# Fitting a nanobody to the strands and loops of LptC

A surface of β-strands and short loops poses a mixed chemical problem: its polar groups need hydrogen-bond partners in exchange for water, while its nonpolar side chains need covering without crowding. Here the surface belongs to LptC, the periplasmic protein of the LPS export ABC transporter, from Chlorobiaceae. All structures and binding effects below come from computer prediction, not from experiment.

Target sequence: MARVDLTTSGIRHGVVQAAHEAEYRTKNGSEYHLDGGVKLTLFDDNGRATTTITAESAVIHDNQDIEATGSVVVTSTEGTILSTEYVRRSAKDTMIRSDRAVTITMPEEIIRGKGFESDQALKRYRIFRGSGEALIQQ

Starting nanobody (VHH): EVQLVESGGGLVQAGGSLRLSCAASGSTFSLNILRWYRQAPGKQRELVASITPNGSTYYVDSVKGRFTISRDNAENTLYLQMNSLKPEDTAVYYCWDNDVARLGKEYWGQGTQVTVSS

The two are predicted to dock like this:
């Protein structure tokens, strides 16, 4: 079982766990390829877990962007679940995005679209439908 | 293919209790949000309760404090404990599974009848 801590300036923002890990050198550091089932846990500034992402595989880039692929499930602590085949989390803005089909399930609602953008806690999100953009009310 | 089978319904006096079970097969069960719905005669199907993979729960106001949703991931079974039953709880109760391996496709059980007599 492999474990990668994601830190910025000494503050842990996430933990990635997987059955297998391979490290590849790049010109700016290292890139990590993870497979065999991946779990990413994201933390807020107070160290509380806010979001769990599971997938079949992931890549952690040397800029700490994370791509997760295969049966991707994003679960918030507030009960929102996002299902897709692919997501990219940007280290720069902490947003998660995909251009793939997406389903968001909430306690009372289920919403489908193609493409999305969200904060990592799934508190504010946009779901794109085909060629357009739609604002989804909570 | 996901299949859901409910059981545990029946006839009960007002104030009584029942425990419904939903056995799931072919599902990524432990990763899914799961729900109970109900449909009374002549009414639309309505959400009763939801449970997330993390164990967070949601209940419609009319059942809060009386009903408890739970899951057993080892047995792939969803439960609804129904206490302090009222005649207005009379309905067919349906299990619902939101299969994350199939992009959140919804699956329904066949339903189990709950009848509460006054």
């Amino acid at each position: 079982m492999a474990r990668v801590d994601l830190t910025t300036s000494g503050i842990r923002h996430g933990v990635v766990q997987a059955a297998h890990e391979a490290e590849y050198r790049t010109k700016n550091g290292s890139e990590y390829h993870l497979d065999g089932g991946v779990k990413l846990t994201l933390f807020d500034d107070n160290g509380r877990a806010t979001t769990t992402i599971t997938a079949e595989s992931a890549v952690i880039h040397d800029n700490q962007d994370i791509e997760a692929t295969g049966s991707v499930v994003v679960t918030s602590t507030e009960g929102t679940i996002l299902s897709t085949e692919y997501v990219r989390r940007s280290a720069k803005d902490t947003m998660i995005r995909s251009d793939r089909a997406v389903t968001i399930t909430m306690p009372e609602e289920i919403i489908r679209g193609k493409g999305f953008e969200s904060d990592q806690a799934l508190k504010r999100y946009r779901i794109f439908r085909g060629s357009g953009e739609a604002l989804i009310q909570q | 293919e996901v299949q859901l089978v409910e059981s545990g319904g029946g006839l009960v006096q007002a104030g009584g209790s029942l425990r419904l079970s939903c056995a799931a097969s072919g599902s990524t069960f432990s990763l899914n949000i799961l729900r109970w719905y109900r449909q009374a005669p002549g009414k639309q199907r309505e959400l009763v309760a939801s449970i997330t993979p993390n164990g967070s729960t949601y209940y419609v106001d009319s059942v809060k404090g009386r009903f408890t949703i739970s899951r057993d991931n080892a047995e792939n079974t969803l439960y609804l404990q129904m206490n302090s039953l009222k005649p207005e709880d009379t309905a067919v109760y349906y299990c619902w599974d939101n299969d994350v391996a199939r992009l959140g496709k919804e699956y329904w059980g066949q339903g189990t009848q709950v009848t509460v007599s006054s």

Residues are numbered sequentially along each chain, without an antibody numbering scheme. Every mutation is made in the binder, on the current lead, which at first is the starting nanobody.

## Design 1: Asn32His

If we make Asn32His, do we lose predicted affinity? Yes, it falls sharply. Asn32, in CDR1, has no consistent contact with the target, yet with histidine the complex cannot be modelled reliably. Lost contacts do not explain this result.

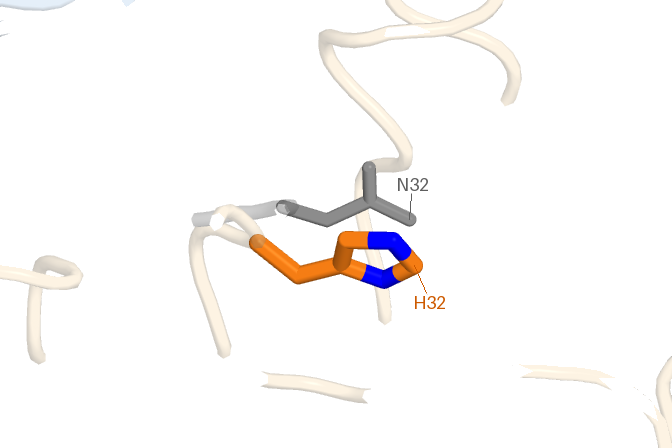
Asn32His, with no target residue near enough to draw; in all close-ups the old side chain is gray, the new one orange and target residues blue. Only one of the repeated predictions is pictured each time, with dashes for its possible hydrogen bonds; a bond that most other predictions lack is treated as absent in the text.

## Design 2: Thr52Phe

Does Thr52Phe tend to improve or spoil predicted binding? It tends to spoil it. Thr52, in CDR2, rests against the target's Gly79, and the variant finds no dependable binding position. Glycine lets a partner approach the backbone closely, perhaps too closely to accommodate a phenyl ring.

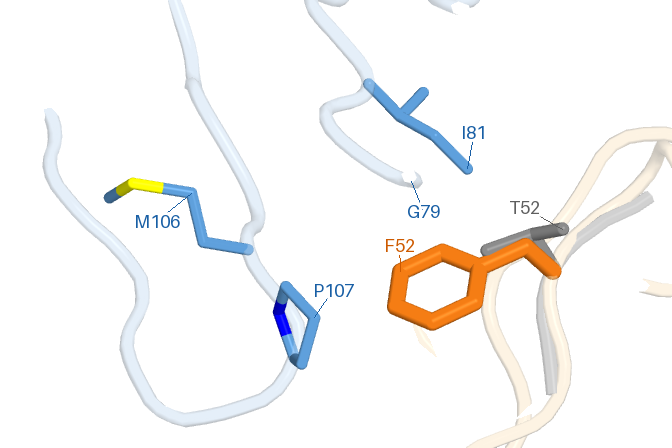
Thr52Phe laid onto the earlier design's pose, with target Gly79, Ile81, Met106 and Pro107.

## Design 3: Asn98Leu

What does Asn98Leu do to computed affinity? It reduces it. Asn98, in CDR3, both touches and hydrogen-bonds to the target's Thr105; with leucine, the binder's placement becomes uncertain. Leucine has a similar shape but no polar side-chain atoms, so the missing hydrogen bond is a likely cause.

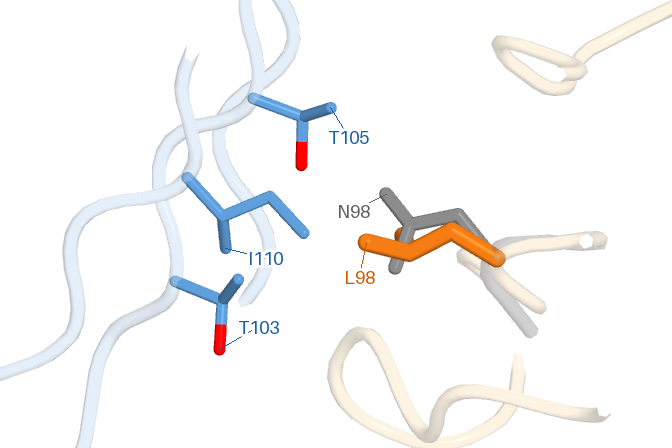
Asn98Leu with target Thr103, Thr105 and Ile110.

## Design 4: Ser50Leu

Where does Ser50Leu stand against the current lead in predicted binding? Far behind. Ser50, in CDR2, nestles against the target's Pro107 and hydrogen-bonds to its backbone. The leucine variant gives no trustworthy complex, probably because it removes the hydroxyl and adds bulk in a tight space.

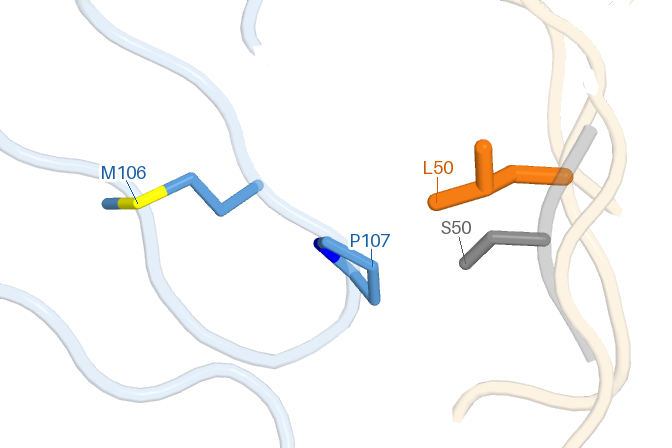
Ser50Leu with target Met106 and Pro107.

## Design 5: Ile33Met

What is the call on Ile33Met: keep, cut or indifferent? Keep; predicted binding improves. Ile33, in CDR1, lies against the target's Ile81, Thr105 and Met106. Methionine retains all three and also reaches Pro107, suggesting that a longer, flexible chain covers this largely nonpolar patch more fully. This design becomes the current lead.

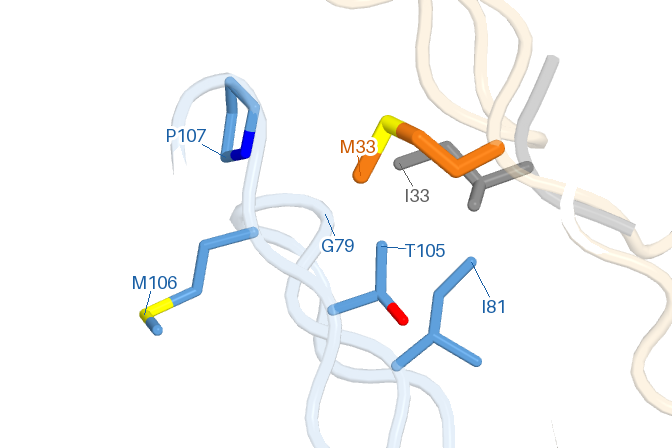
Ile33Met with target Gly79, Ile81, Thr105, Met106 and Pro107.

## Design 6: Ser50Trp/Leu103Asn

Does making Ser50Trp/Leu103Asn cost predicted affinity? Yes, a great deal. In the current lead, Ser50 holds the target's Pro107, while CDR3's Leu103 leans on target Thr84 and makes backbone hydrogen bonds to target Thr103 and Arg112. The variant cannot be placed with confidence. Tryptophan may crowd the space where leucine already fared badly, but the two mutations' effects cannot be separated.

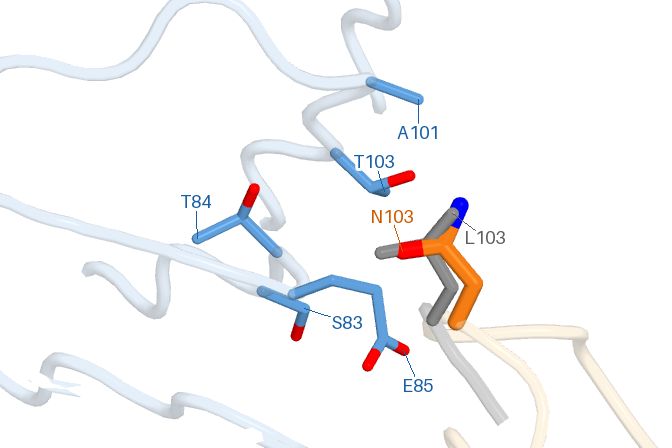
Leu103Asn with target Ser83, Thr84, Glu85, Ala101 and Thr103.

## Design 7: Arg35Lys

Is Arg35Lys expected to help or harm binding? The prediction is that it harms it. Arg35, in CDR1, hydrogen-bonds to the target backbone at Met106, Pro107 and Glu109. Lysine keeps the first two but loses Glu109. Since the charge is unchanged, the likely difference is arginine's broad guanidinium group, which can span carbonyls that a single amino group cannot.

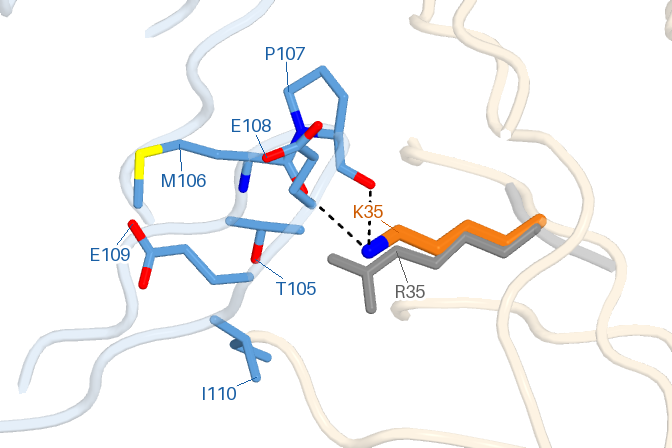
Arg35Lys with the target stretch from Thr105 to Ile110.

## Design 8: Tyr58His/Asn98Leu

How does Tyr58His/Asn98Leu affect modelled affinity? It reduces it greatly. Tyr58, in CDR2, covers the target's Pro107 and Glu108 and hydrogen-bonds to the latter, while Asn98 bonds to target Thr105. No reliable complex emerges for the variant. Asn98Leu alone cost less on the starting nanobody, so the shorter histidine may add to the damage, though it is not tested separately.

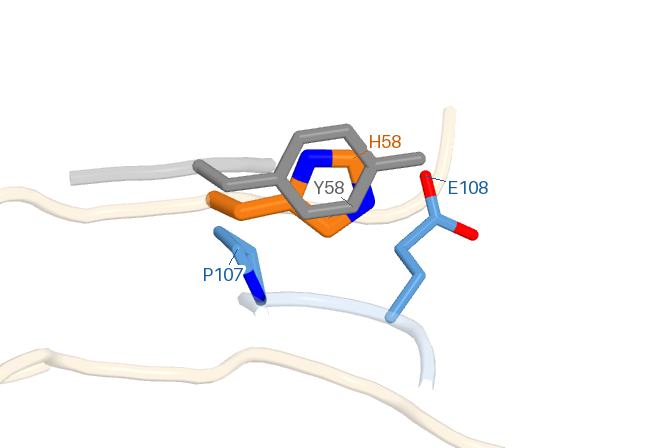
Tyr58His with target Pro107 and Glu108.

## Design 9: Asn32His

With Met33 in place, where does Asn32His stand in predicted binding? Behind the current lead. Asn32 now grazes the target's Ile81, whereas histidine makes no lasting contact. Elsewhere, the binder's Val100 gains contact with Ile81 and a backbone hydrogen bond to target Ser83, but binder Thr52 leaves target Gly79 and binder Asn54 loses its bond to the backbone of target Thr77. Histidine may act indirectly, shifting how the loops sit.

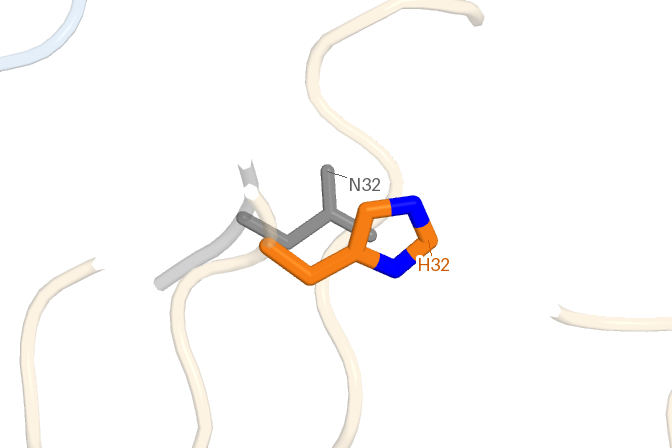
Asn32His, with no target residue close enough to be drawn.

## Design 10: Glu106Val

Should we keep Glu106Val, cut it or be indifferent? Cut it; predicted binding worsens. The binder's Glu106, in CDR3, forms a salt bridge with the target's Arg112 and rests against its Ile110. Valine only brushes both, and the binder's Asn54 also loses its bond to target Thr77. A short, neutral side chain apparently cannot replace glutamate's reach and charge.

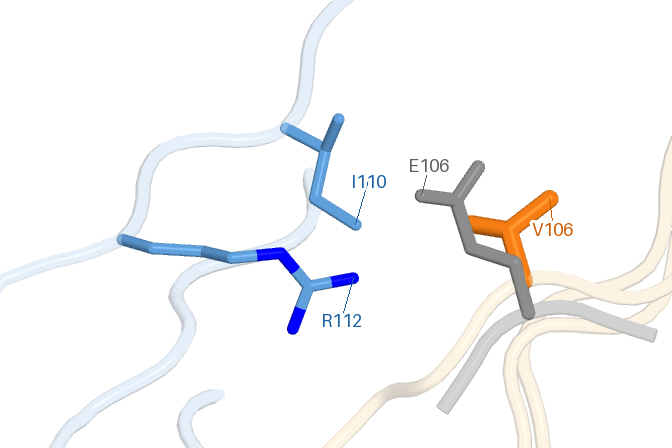
Glu106Val with target Ile110 and Arg112.

## Design 11: Ser50Tyr/Leu103Phe

If we make Ser50Tyr/Leu103Phe, does computed affinity drop? Yes, steeply. Aromatic rings replace the serine beside the target's Pro107 and the leucine beside its Thr84, and the binding position becomes uncertain. Every larger residue tried at position 50 accompanies a large predicted loss, so tyrosine is a plausible cause and little can be concluded about phenylalanine.

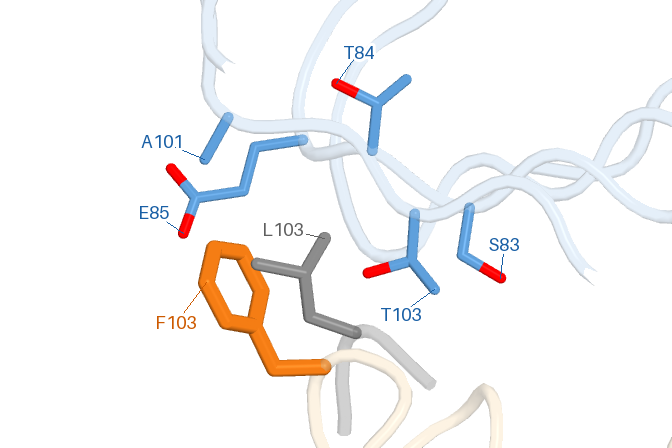
Leu103Phe laid onto the earlier design's pose, with target Ser83, Thr84, Glu85, Ala101 and Thr103.

## Design 12: Arg35Leu/Val100Ile

Does Arg35Leu/Val100Ile tend to strengthen or spoil modelled binding? It spoils it badly. Arg35 normally bonds to the target backbone at Met106, Pro107 and Glu109, and CDR3's Val100 touches target Val73. The variant has no dependable placement. Leucine's side chain cannot donate hydrogen bonds, which fits the milder loss with lysine, but isoleucine's share is unknown.

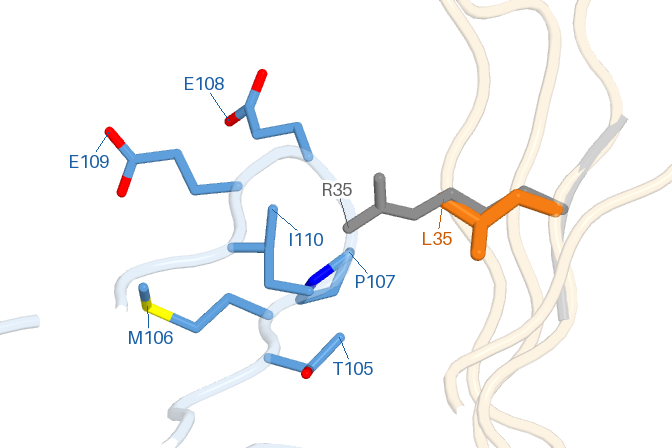
Arg35Leu laid onto the earlier design's pose, with target Thr105 through Ile110.

## Design 13: Pro53Trp/Gly104Arg

What happens to predicted affinity with Pro53Trp/Gly104Arg? It falls a long way. Pro53, in CDR2, sits against the target's Ile81, and Gly104, in CDR3, makes a backbone hydrogen bond to target Arg112. With both enlarged, no convincing complex forms in the model. Either mutation could disturb a close fit, and this design cannot distinguish them.

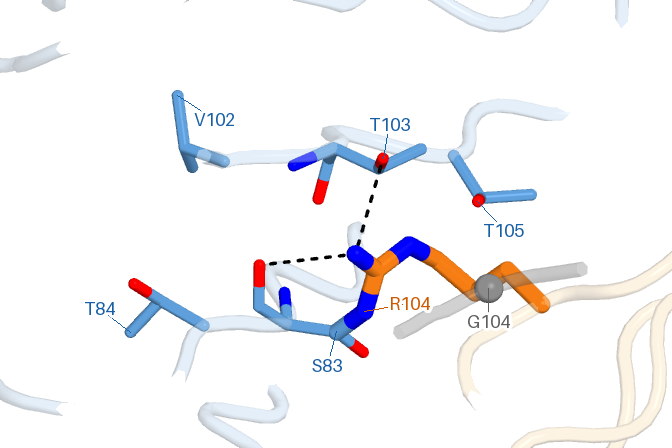
Gly104Arg with target Ser83, Thr84, Val102, Thr103 and Thr105.

## Design 14: Leu31Pro

Where does Leu31Pro stand relative to the current lead in predicted binding? Ahead of it. At this CDR1 position, leucine and proline both just skim the target's Ile81, and the binder's Leu103 actually loses its backbone bond to target Arg112. The contacts do not explain the gain, although proline might steady the loop. This design becomes the current lead.

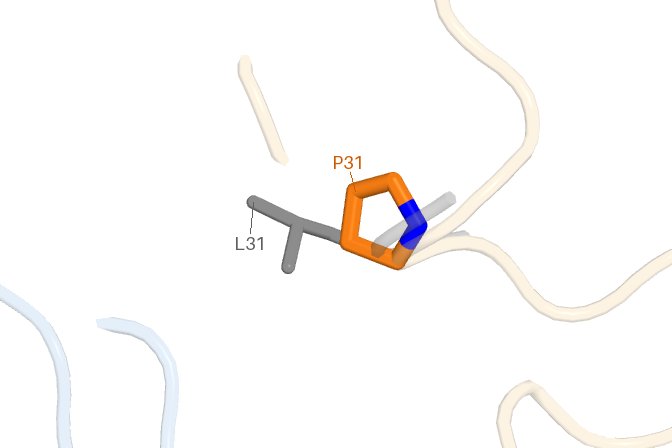
Leu31Pro, with no target residue near enough to appear.

## Design 15: Val100Ala/Ala101Pro

What is the verdict on Val100Ala/Ala101Pro: keep, cut or indifferent? Keep; computed binding improves. In CDR3, Ala100 preserves valine's contact with the target's Val73 and adds a backbone hydrogen bond to target Ser83. Position 101, previously without a regular partner, now touches Val73 and bonds through its backbone to target Ser71. The binder's Leu103 also regains its bond to target Arg112.

A smaller residue followed by a rigid one may seat the loop more closely, but the credit belongs to the pair. Both mutations join the current lead.

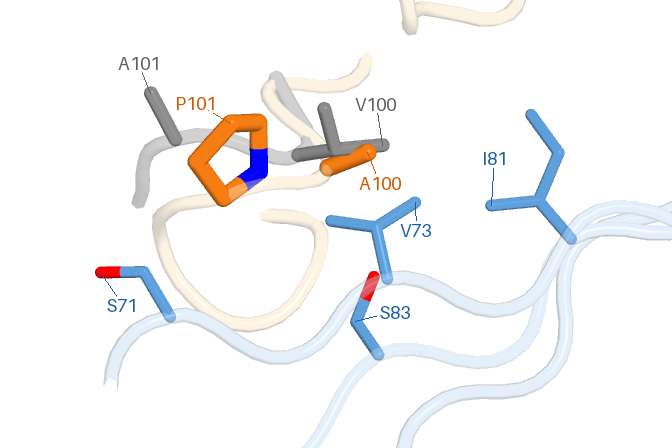
Val100Ala/Ala101Pro with target Ser71, Val73, Ile81 and Ser83.

## Design 16: Gly104Arg

If we make Gly104Arg alone, do we lose predicted affinity? Yes, severely. Gly104 bonds through its backbone to the target's Arg112, and the variant cannot be positioned reliably. Arginine may lack room or force a different backbone shape, and its charge could also repel Arg112. This mutation may therefore have been enough to cause the loss in design 13.

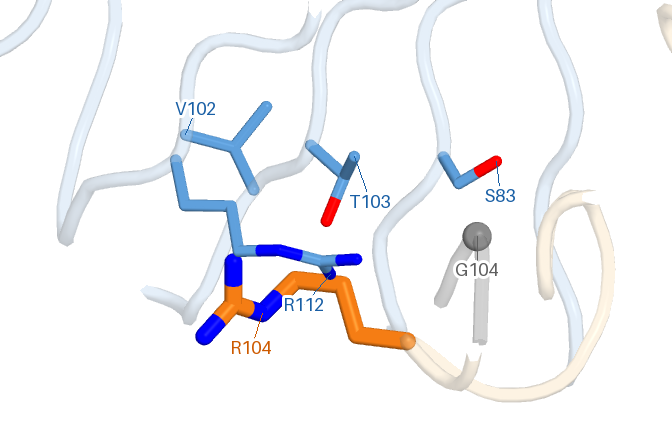
Gly104Arg laid onto the earlier design's pose, with target Ser83, Val102, Thr103 and Arg112.

## Design 17: Met33His

Is Met33His predicted to improve or spoil binding? To spoil it, by a wide margin. Met33 spreads across the target's Ile81, Thr105, Met106 and Pro107, whereas histidine leaves the arrangement of the complex in doubt. A rigid, polar ring probably suits this patch less well than either isoleucine or methionine.

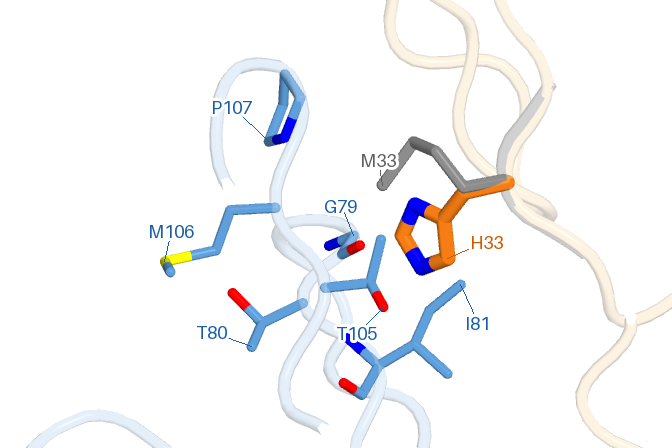
Met33His laid onto the earlier design's pose, with target Gly79, Thr80, Ile81, Thr105, Met106 and Pro107.

## Design 18: Gly104Phe

What does Gly104Phe do to expected affinity? It reduces it drastically. The glycine that bonds to the target's Arg112 gives way to a bulky ring, and again no reliable complex is found. Neutral phenylalanine and charged arginine both fare badly, pointing to space or backbone shape more than charge.

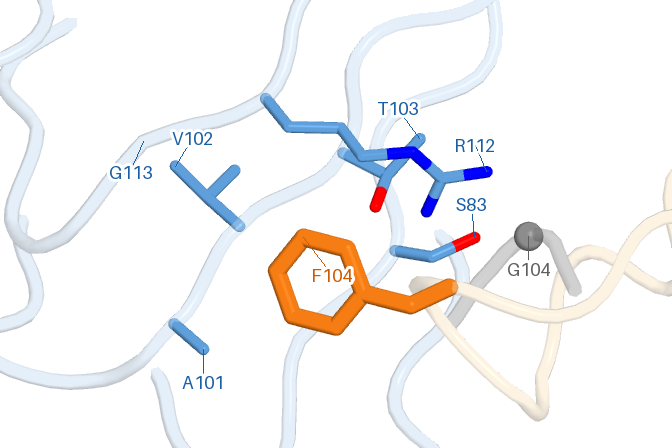
Gly104Phe laid onto the earlier design's pose, with target Ser83, Ala101, Val102, Thr103, Arg112 and Gly113.

## What this target wants from a binder

The best design overall is design 15, carrying Leu31Pro/Ile33Met/Val100Ala/Ala101Pro. It is predicted to bind far better than the starting nanobody, and its interface is modelled with confidence.

Final sequence: EVQLVESGGGLVQAGGSLRLSCAASGSTFSPNMLRWYRQAPGKQRELVASITPNGSTYYVDSVKGRFTISRDNAENTLYLQMNSLKPEDTAVYYCWDNDAPRLGKEYWGQGTQVTVSS

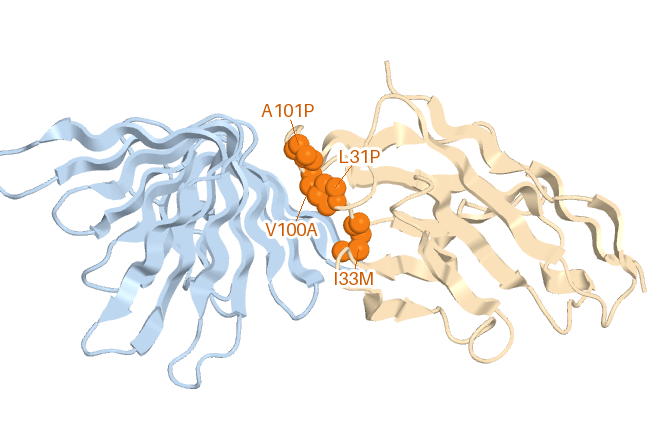
The whole final complex, with the target pale blue, the binder pale orange and side chains that differ from the start as orange spheres.

Around the target's Pro107 loop, the predictions favor binder residues that satisfy the exposed backbone: arginine at 35 and a small serine at 50. Beside them, a flexible, nonpolar methionine at 33 covers target Ile81, Thr105, Met106 and Pro107. The binder's Tyr58 and framework Leu47 flank target Glu108, and its compact Thr52 and Pro53 meet target Gly79 and Ile81. Of these four, only Thr52 is tested alone.

Along the target's strands, the predictions favor a close-lying CDR3. That means asparagine at 98 for target Thr105, the alanine and proline pair at 100 and 101 against target Val73, and glutamate at 106 for target Arg112. Leu103 and Gly104 supply backbone hydrogen bonds, and position 104 appears to need glycine. In CDR1, proline at 31 is also favored, for reasons the contacts leave open.

The predictions argue against bulk at binder positions 50, 52 and 104, histidine at 32 or 33, lysine in place of Arg35, and nonpolar replacements for the polar side chains at 35, 98 and 106.